# Fitting a nanobody to a bacterial tyrosine phosphatase

The surface our nanobody covers is mostly helical, with a short strand and a little loop, and it mixes hydrophobic side chains with charged ones. It belongs to a protein-tyrosine-phosphatase from Nitrospirota, of which the sequence below may be a single domain.

Target: MSNSKTSCLSMQDLSIEKKTKILTVCTGNICRSPMAEGILRMIFQAHPSIVVSSAGTHALEGNPATEFSVLASMEKGIDITGHRARPLDGALIRSSSIILCMEPAHVEWLISLESSVYERVYNLADFSETTGSKRKIADPYGCSLREYRLCFAEINKCIHNFIVVGREKNLL

Starting nanobody: QVQLQESGGGLVQAGGSLRLSCAASGSIFSDAFMGWYRQAPGKQREFVAISFEEVNIAAGSVKGRFTISRDNAKNTVYLQMNSLEPEDTAVYYCNVRDKYVKYWGQGTQVTVSA

Co-folded model of the target and the binder:
Amino acid sequence: MSNSKTSCLSMQDLSIEKKTKILTVCTGNICRSPMAEGILRMIFQAHPSIVVSSAGTHALEGNPATEFSVLASMEKGIDITGHRARPLDGALIRSSSIILCMEPAHVEWLISLESSVYERVYNLADFSETTGSKRKIADPYGCSLREYRLCFAEINKCIHNFIVVGREKNLL
Amino acid sequence: QVQLQESGGGLVQAGGSLRLSCAASGSIFSDAFMGWYRQAPGKQREFVAISFEEVNIAAGSVKGRFTISRDNAKNTVYLQMNSLEPEDTAVYYCNVRDKYVKYWGQGTQVTVSA
């Protein structure tokens, strides 16, 4: 007896599965946070319990990553051509396990919007001794490809240090 | 190495006020998170208030009654507690997060009698 009206119970079972959601945040979600998302996705590609996404504090929904962000990423084997910008909202913030921002101003924005998440929000630059001294990963928008490459390298260094610290403190 | 010292707790009648202080030794914290948690007997430690840069936020349960403020010259954060209720009775803990490193004070008892 075939019953095509049987509900899809596997979809309900999948909704119960717990995941670690990492959100990267910058202003426009077209330069820094898409590159950070790409790096994290590559690192965690074999870890289905870790989900990575990005958003912007002032993103125009649907915008692609900038050409130089795509090029700098692709030079390191990271494909972000499918990225589309999205605005940050309260629901996205609250559902995230860890939020990585590019500068203190992004952290302030998030805490002002959703104060309950302050324990989960970090400034990515703080995970590098060199980048941490200037307290931000500078926005390369409007600059040369050289500046995008430097930005990518800074993000990559900070992310790898974040992973080390995150394992030590049971965040990951 | 940062050490935290809370003061200003005590016994107060309902409707009264207290001002808690937390002095940090050994560093400047203009860009660190400084704040307060509390723990009532038999309950989990809960967020009370946080100060970070230009942002000062109190938990919804104490909003309008408690105000956090900060004096970076003295490396000190304050919690002004007004209109105290018996449900505010708890040990109040100072918390500092400098980048990703957290520090906790020893706690100060606040007891609000009916």

All structures and binding effects here are computed estimates that experiments would have to confirm. Residues are numbered sequentially along each chain, without an antibody numbering scheme. Each design makes one change to the reference, the best design up to that point.

## The binding loops against the helices

Could E54R, in CDR2, boost the binder's affinity for the target?

Prediction: Yes, it likely boosts binding greatly. The binder's Glu54 only grazes the target's Glu108, whereas Arg54 makes a salt bridge and a backbone hydrogen bond with it. Turning an acid–acid pairing into an attraction probably explains the gain. Nearby, the binder's Phe52 and Val55 take over from Ile57 in contacting the target's Ile111. E54R joins the reference.

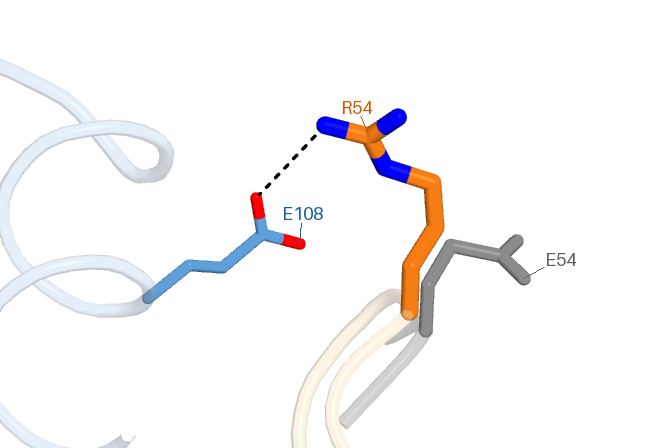
E54R beside the target's Glu108, with the old side chain in gray, the new one in orange and target residues in blue. Here and below, any dashes link polar atoms that lie close in one sampled model; the text goes by what most predictions agree on, which may be fewer bonds.

Would one expect F33P, in CDR1, to bind less well than the reference?

Prediction: Yes, much weaker binding is expected. The binder's Phe33 rests against the target's Val107 and Tyr118, and with proline the complex cannot be modelled confidently. Proline both removes the aromatic ring and constrains the backbone, and either could be responsible.

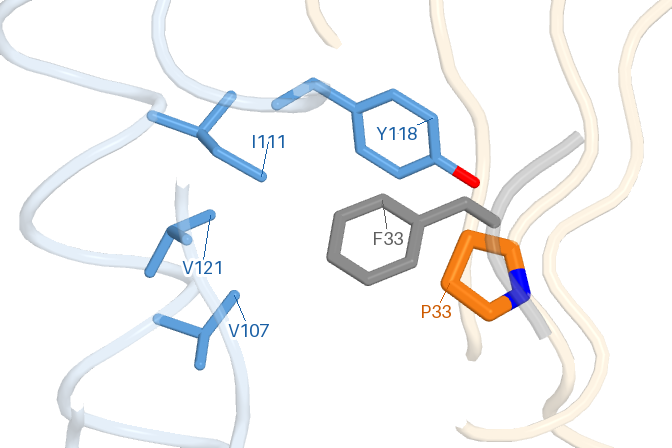
F33P with the target's Val107, Ile111, Tyr118 and Val121.

Does R97Y, in CDR3, hurt or help binding?

Prediction: It hurts badly. The binder's Arg97 hydrogen-bonds to the target's backbone at Tyr118 and Val121 while lying against Tyr122. The tyrosine design has no reliable binding pose, perhaps because a rigid ring with one hydroxyl cannot reproduce arginine's spread of hydrogen-bond donors.

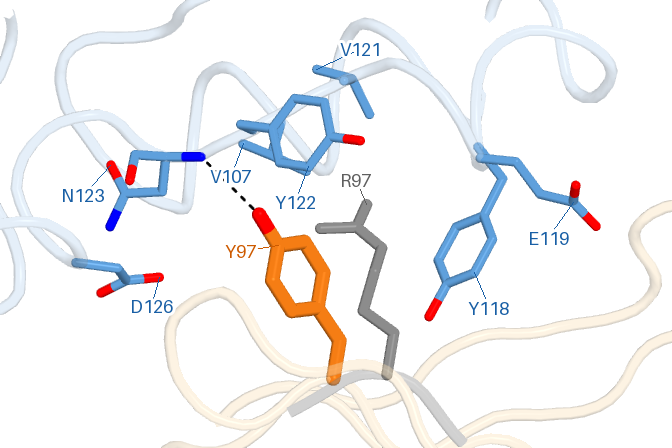
R97Y near the target's Tyr118, Val121 and Tyr122.

Could F52W, in CDR2, strengthen binding?

Prediction: No, it likely weakens binding sharply. The binder's Phe52 covers the target's Pro104, Val107, Glu108 and Ile111. Tryptophan keeps these contacts except for Ile111, which the binder's Phe33 picks up, and the neighbouring Glu53 comes away from the target's Pro104 and Glu108. The larger ring may be too bulky for the loop to seat well.

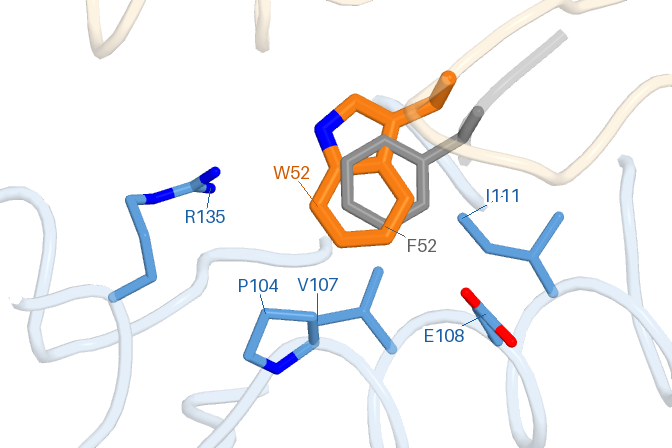
F52W with the target's Pro104, Val107, Glu108 and Ile111.

## Around the target's Tyr118 and Tyr122

Would one expect I50N, in CDR2, to bind more weakly than the reference?

Prediction: No, comparable binding is expected. Isoleucine and asparagine both sit against the target's Tyr118. The binder's Ile57 now touches that ring too, and its Asp31 packs against the target's Arg135. Position 50 seems to tolerate a polar side chain of similar size, but with no clear gain the reference keeps isoleucine.

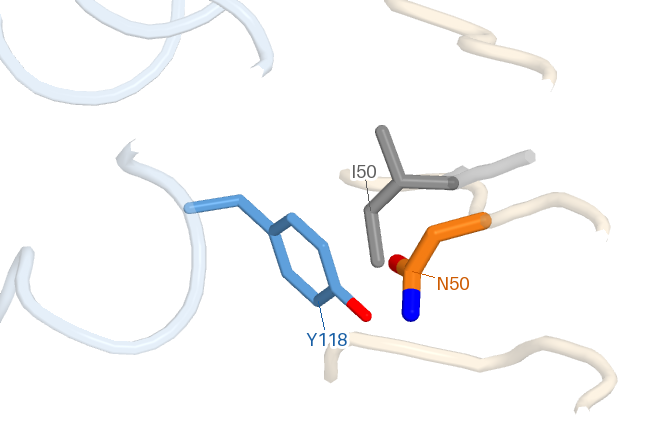
I50N beside the target's Tyr118.

Is R97K, in CDR3, a help or a hindrance?

Prediction: A serious hindrance. Lysine retains the positive charge and hydrogen-bonds to the target's backbone at Tyr118, Glu119 and Val121, but it loses arginine's packing against Tyr122. The binder's CDR2 also gives up its contacts with the target's Pro104 and its backbone hydrogen bond to Glu108. Charge and hydrogen bonding appear insufficient here, and arginine's flat guanidinium group may matter too.

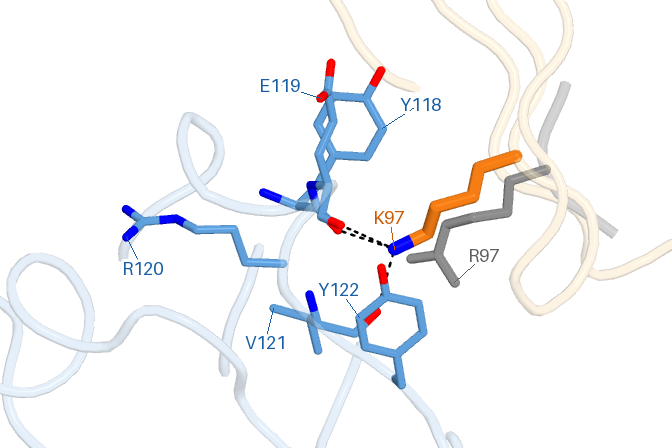
R97K with the target's Tyr118, Glu119, Val121 and Tyr122.

Could Y100R, in CDR3, improve affinity?

Prediction: No, it likely reduces binding severely. The binder's Tyr100 lies on a largely hydrophobic patch formed by the target's Tyr122, Phe127 and Val165. With arginine, no trustworthy pose emerges. A flexible, charged side chain is plausibly a poor substitute for a ring on this surface.

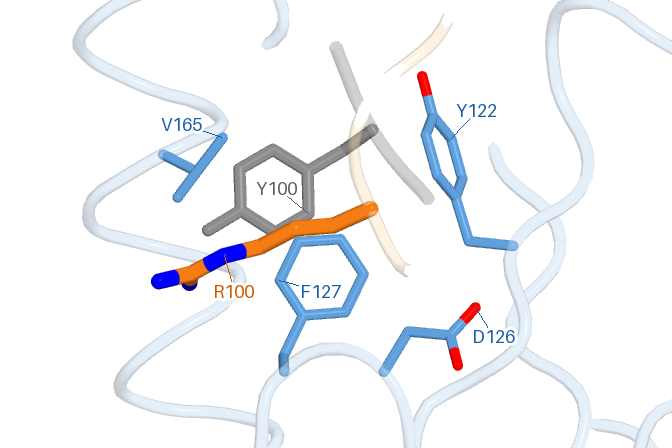
Y100R near the target's Tyr122, Phe127 and Val165.

Should we anticipate weaker binding from N95Y, at the base of CDR3?

Prediction: No, binding should stay about level. The binder's Asn95 hydrogen-bonds to the target's Tyr118, while tyrosine merely brushes Tyr118 and Glu119. The binder's Glu53 also leaves the target's Pro104 and moves away from the like charge of Glu108. The hydrogen bond looks dispensable, or else its loss is offset. The reference is unchanged.

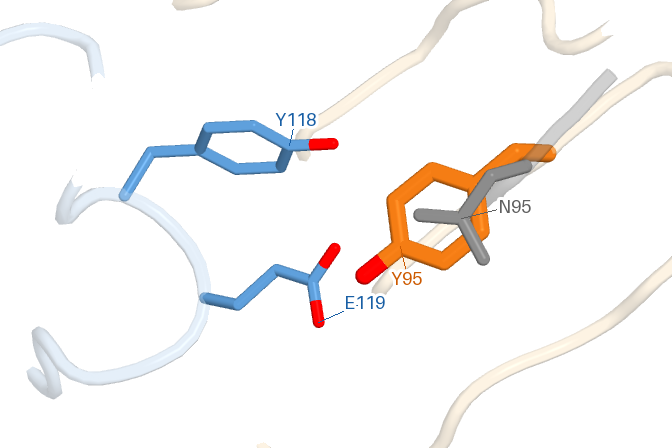
N95Y beside the target's Tyr118 and Glu119.

Does R97L, in CDR3, help or hurt?

Prediction: It hurts a great deal. Leucine's side chain cannot donate the hydrogen bonds that Arg97 makes to the target's backbone, and the model finds no convincing placement for the binder. Together with the tyrosine and lysine designs, this suggests the site needs arginine's combination of reach, hydrogen bonding and packing.

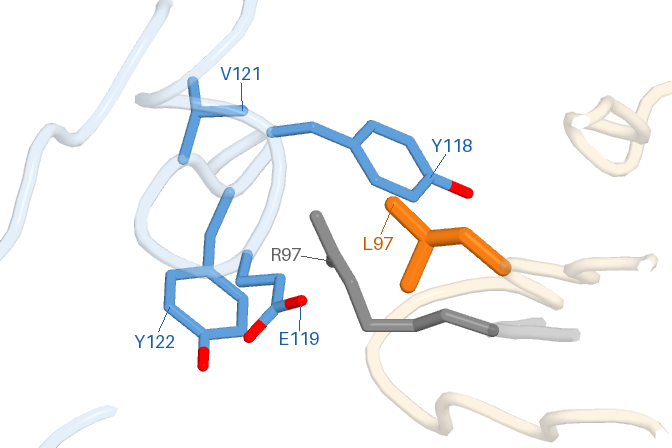
R97L with the target's Tyr118, Val121 and Tyr122.

## CDR2 and the tip of CDR3

Could R54P, in CDR2, tighten binding?

Prediction: No, it likely loosens binding greatly. Proline still touches the target's Glu108, but the salt bridge and backbone hydrogen bond are gone. The binder's Phe52 and Glu53 also lose the target's Pro104. Like the original glutamate, proline offers Glu108 no positive charge, and it may distort the loop as well.

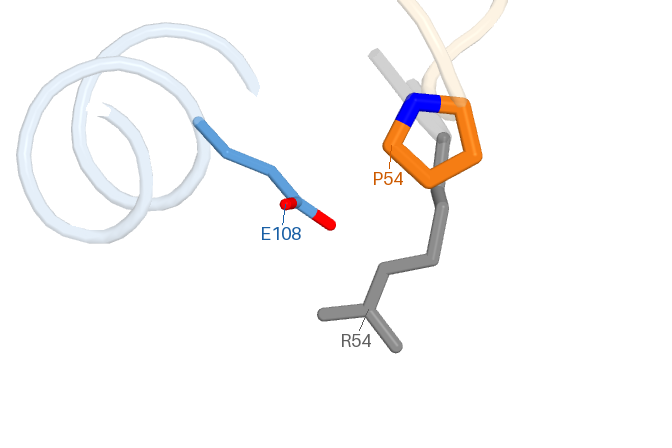
R54P beside the target's Glu108.

Would one expect F52Y, in CDR2, to fall short of the reference?

Prediction: No, better binding is expected. Tyrosine preserves phenylalanine's contacts with the target's Pro104, Val107, Glu108 and Ile111. Elsewhere, the binder's Phe33 gains the target's Ile111, and its Asp31 packs against Arg135. Each of those additions also appears in a design that does not improve, so the contacts leave the gain unexplained. F52Y is carried forward alongside E54R.

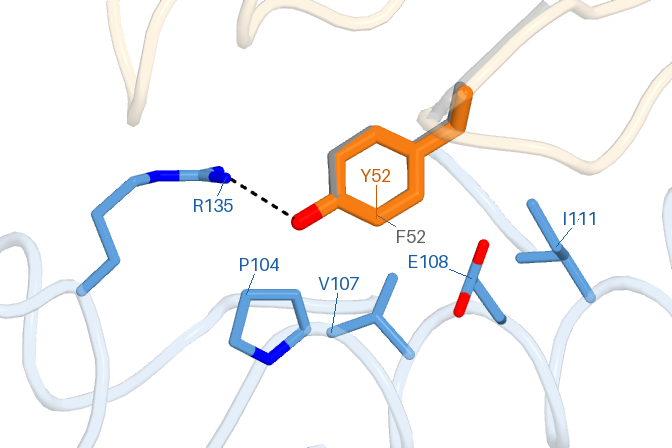
F52Y with the target's Pro104, Val107, Glu108 and Ile111.

Does Y100D, in CDR3, work for or against binding?

Prediction: Against it. In the current reference, the binder's Tyr100 rests on the target's Phe127 and Val165. Aspartate keeps Val165 and forms a salt bridge with the target's Lys169, but loses Phe127. The new charge pair apparently does not make up for the missing aromatic packing.

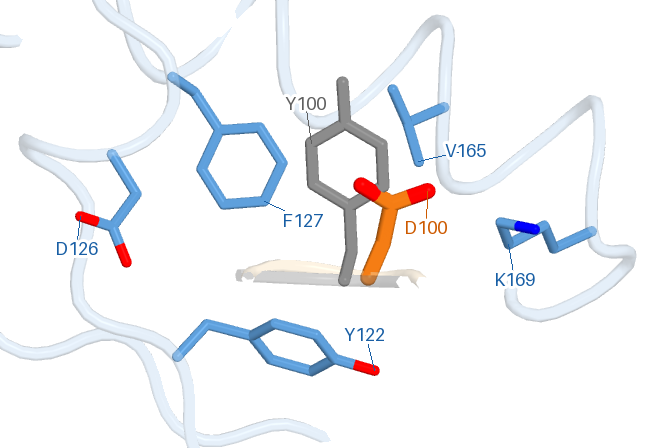
Y100D near the target's Phe127, Val165 and Lys169.

Could Y52Q, in CDR2, raise affinity?

Prediction: No, it likely lowers affinity steeply. Where tyrosine spans the target's helix from Pro104 to Ile111, glutamine hardly reaches Glu108. The binder's Glu53 loses the target's Pro104, and its Arg54 loses the backbone hydrogen bond to Glu108. Given the tryptophan result, a single six-membered aromatic ring seems the best fit for supporting this loop.

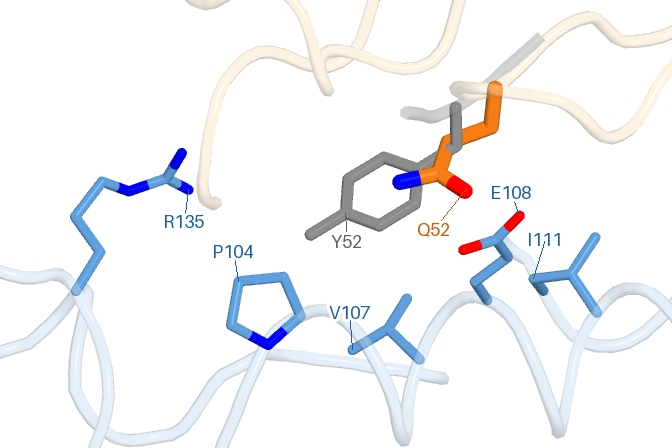
Y52Q with the target's Pro104, Val107, Glu108 and Ile111.

Would one anticipate Y100G, in CDR3, to bind less well than the reference?

Prediction: Yes, weaker binding is anticipated. With no side chain, glycine loses the target's Val165 and only skims Phe127. Packing of the binder's Asp31 against the target's Arg135, and of its Phe47 against Ser115, also disappears. All the replacements at position 100 point to the value of the ring, although the contacts do not explain why arginine fares worst.

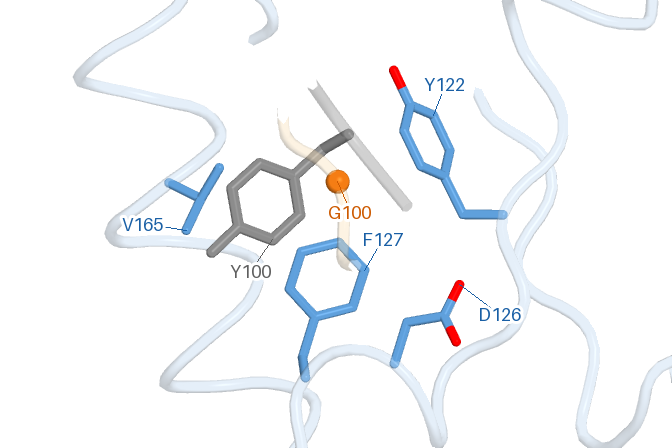
Y100G near the target's Phe127 and Val165.

Does E53L, in CDR2, hurt or help?

Prediction: It helps. The binder's Glu53 lies against the target's Pro104 and Glu108, forming a salt bridge with Arg135 but sitting close to Glu108's negative charge. Leucine keeps the packing and drops both charge interactions. Removing the repulsion, and offering Pro104 a hydrophobic partner, probably outweighs the lost salt bridge. Other contacts shift too, including the binder's Asp31 reaching Pro104, so the cause may not be purely local. E53L joins the reference.

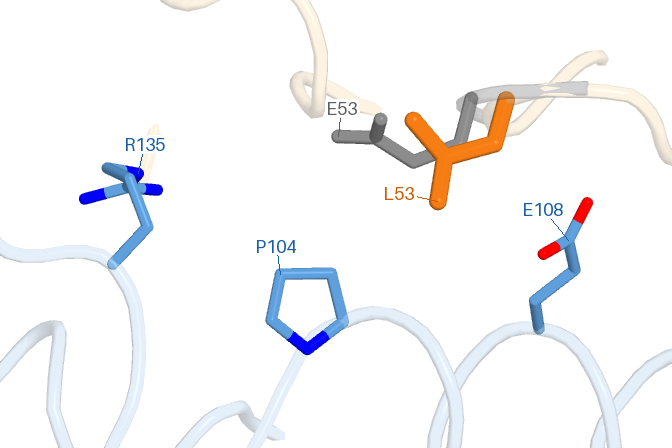
E53L with the target's Pro104, Glu108 and Arg135.

## The whole interface

The best design is F52Y+E53L+E54R, with all its changes side by side in CDR2. It is predicted to bind far better than the starting nanobody, and its interface is modelled with confidence.

Final nanobody: QVQLQESGGGLVQAGGSLRLSCAASGSIFSDAFMGWYRQAPGKQREFVAISYLRVNIAAGSVKGRFTISRDNAKNTVYLQMNSLEPEDTAVYYCNVRDKYVKYWGQGTQVTVSA

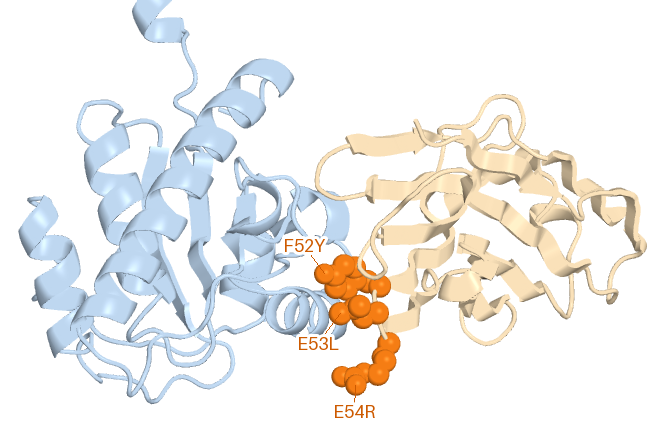
The final complex, with the target in pale blue, the binder in pale orange and the side chains that differ from the start as orange spheres.

Against the target's helix from Pro104 to Ile111, the predictions favor tyrosine at binder position 52, with phenylalanine as runner-up, leucine at 53 and arginine at 54 to pair with Glu108. They disfavor acidic side chains facing Glu108, tryptophan or glutamine at 52, and proline at 54.

Elsewhere, they favor keeping the binder's Phe33 on the target's Val107, Ile111 and Tyr118, where proline does poorly. Binder position 97 calls for arginine to engage the target's backbone and Tyr122, and even lysine falls well short. Position 100 prefers its aromatic ring on the target's Phe127 and Val165 to a charged side chain or none at all. Binder positions 50 and 95 look more forgiving, though each was probed with only one substitute.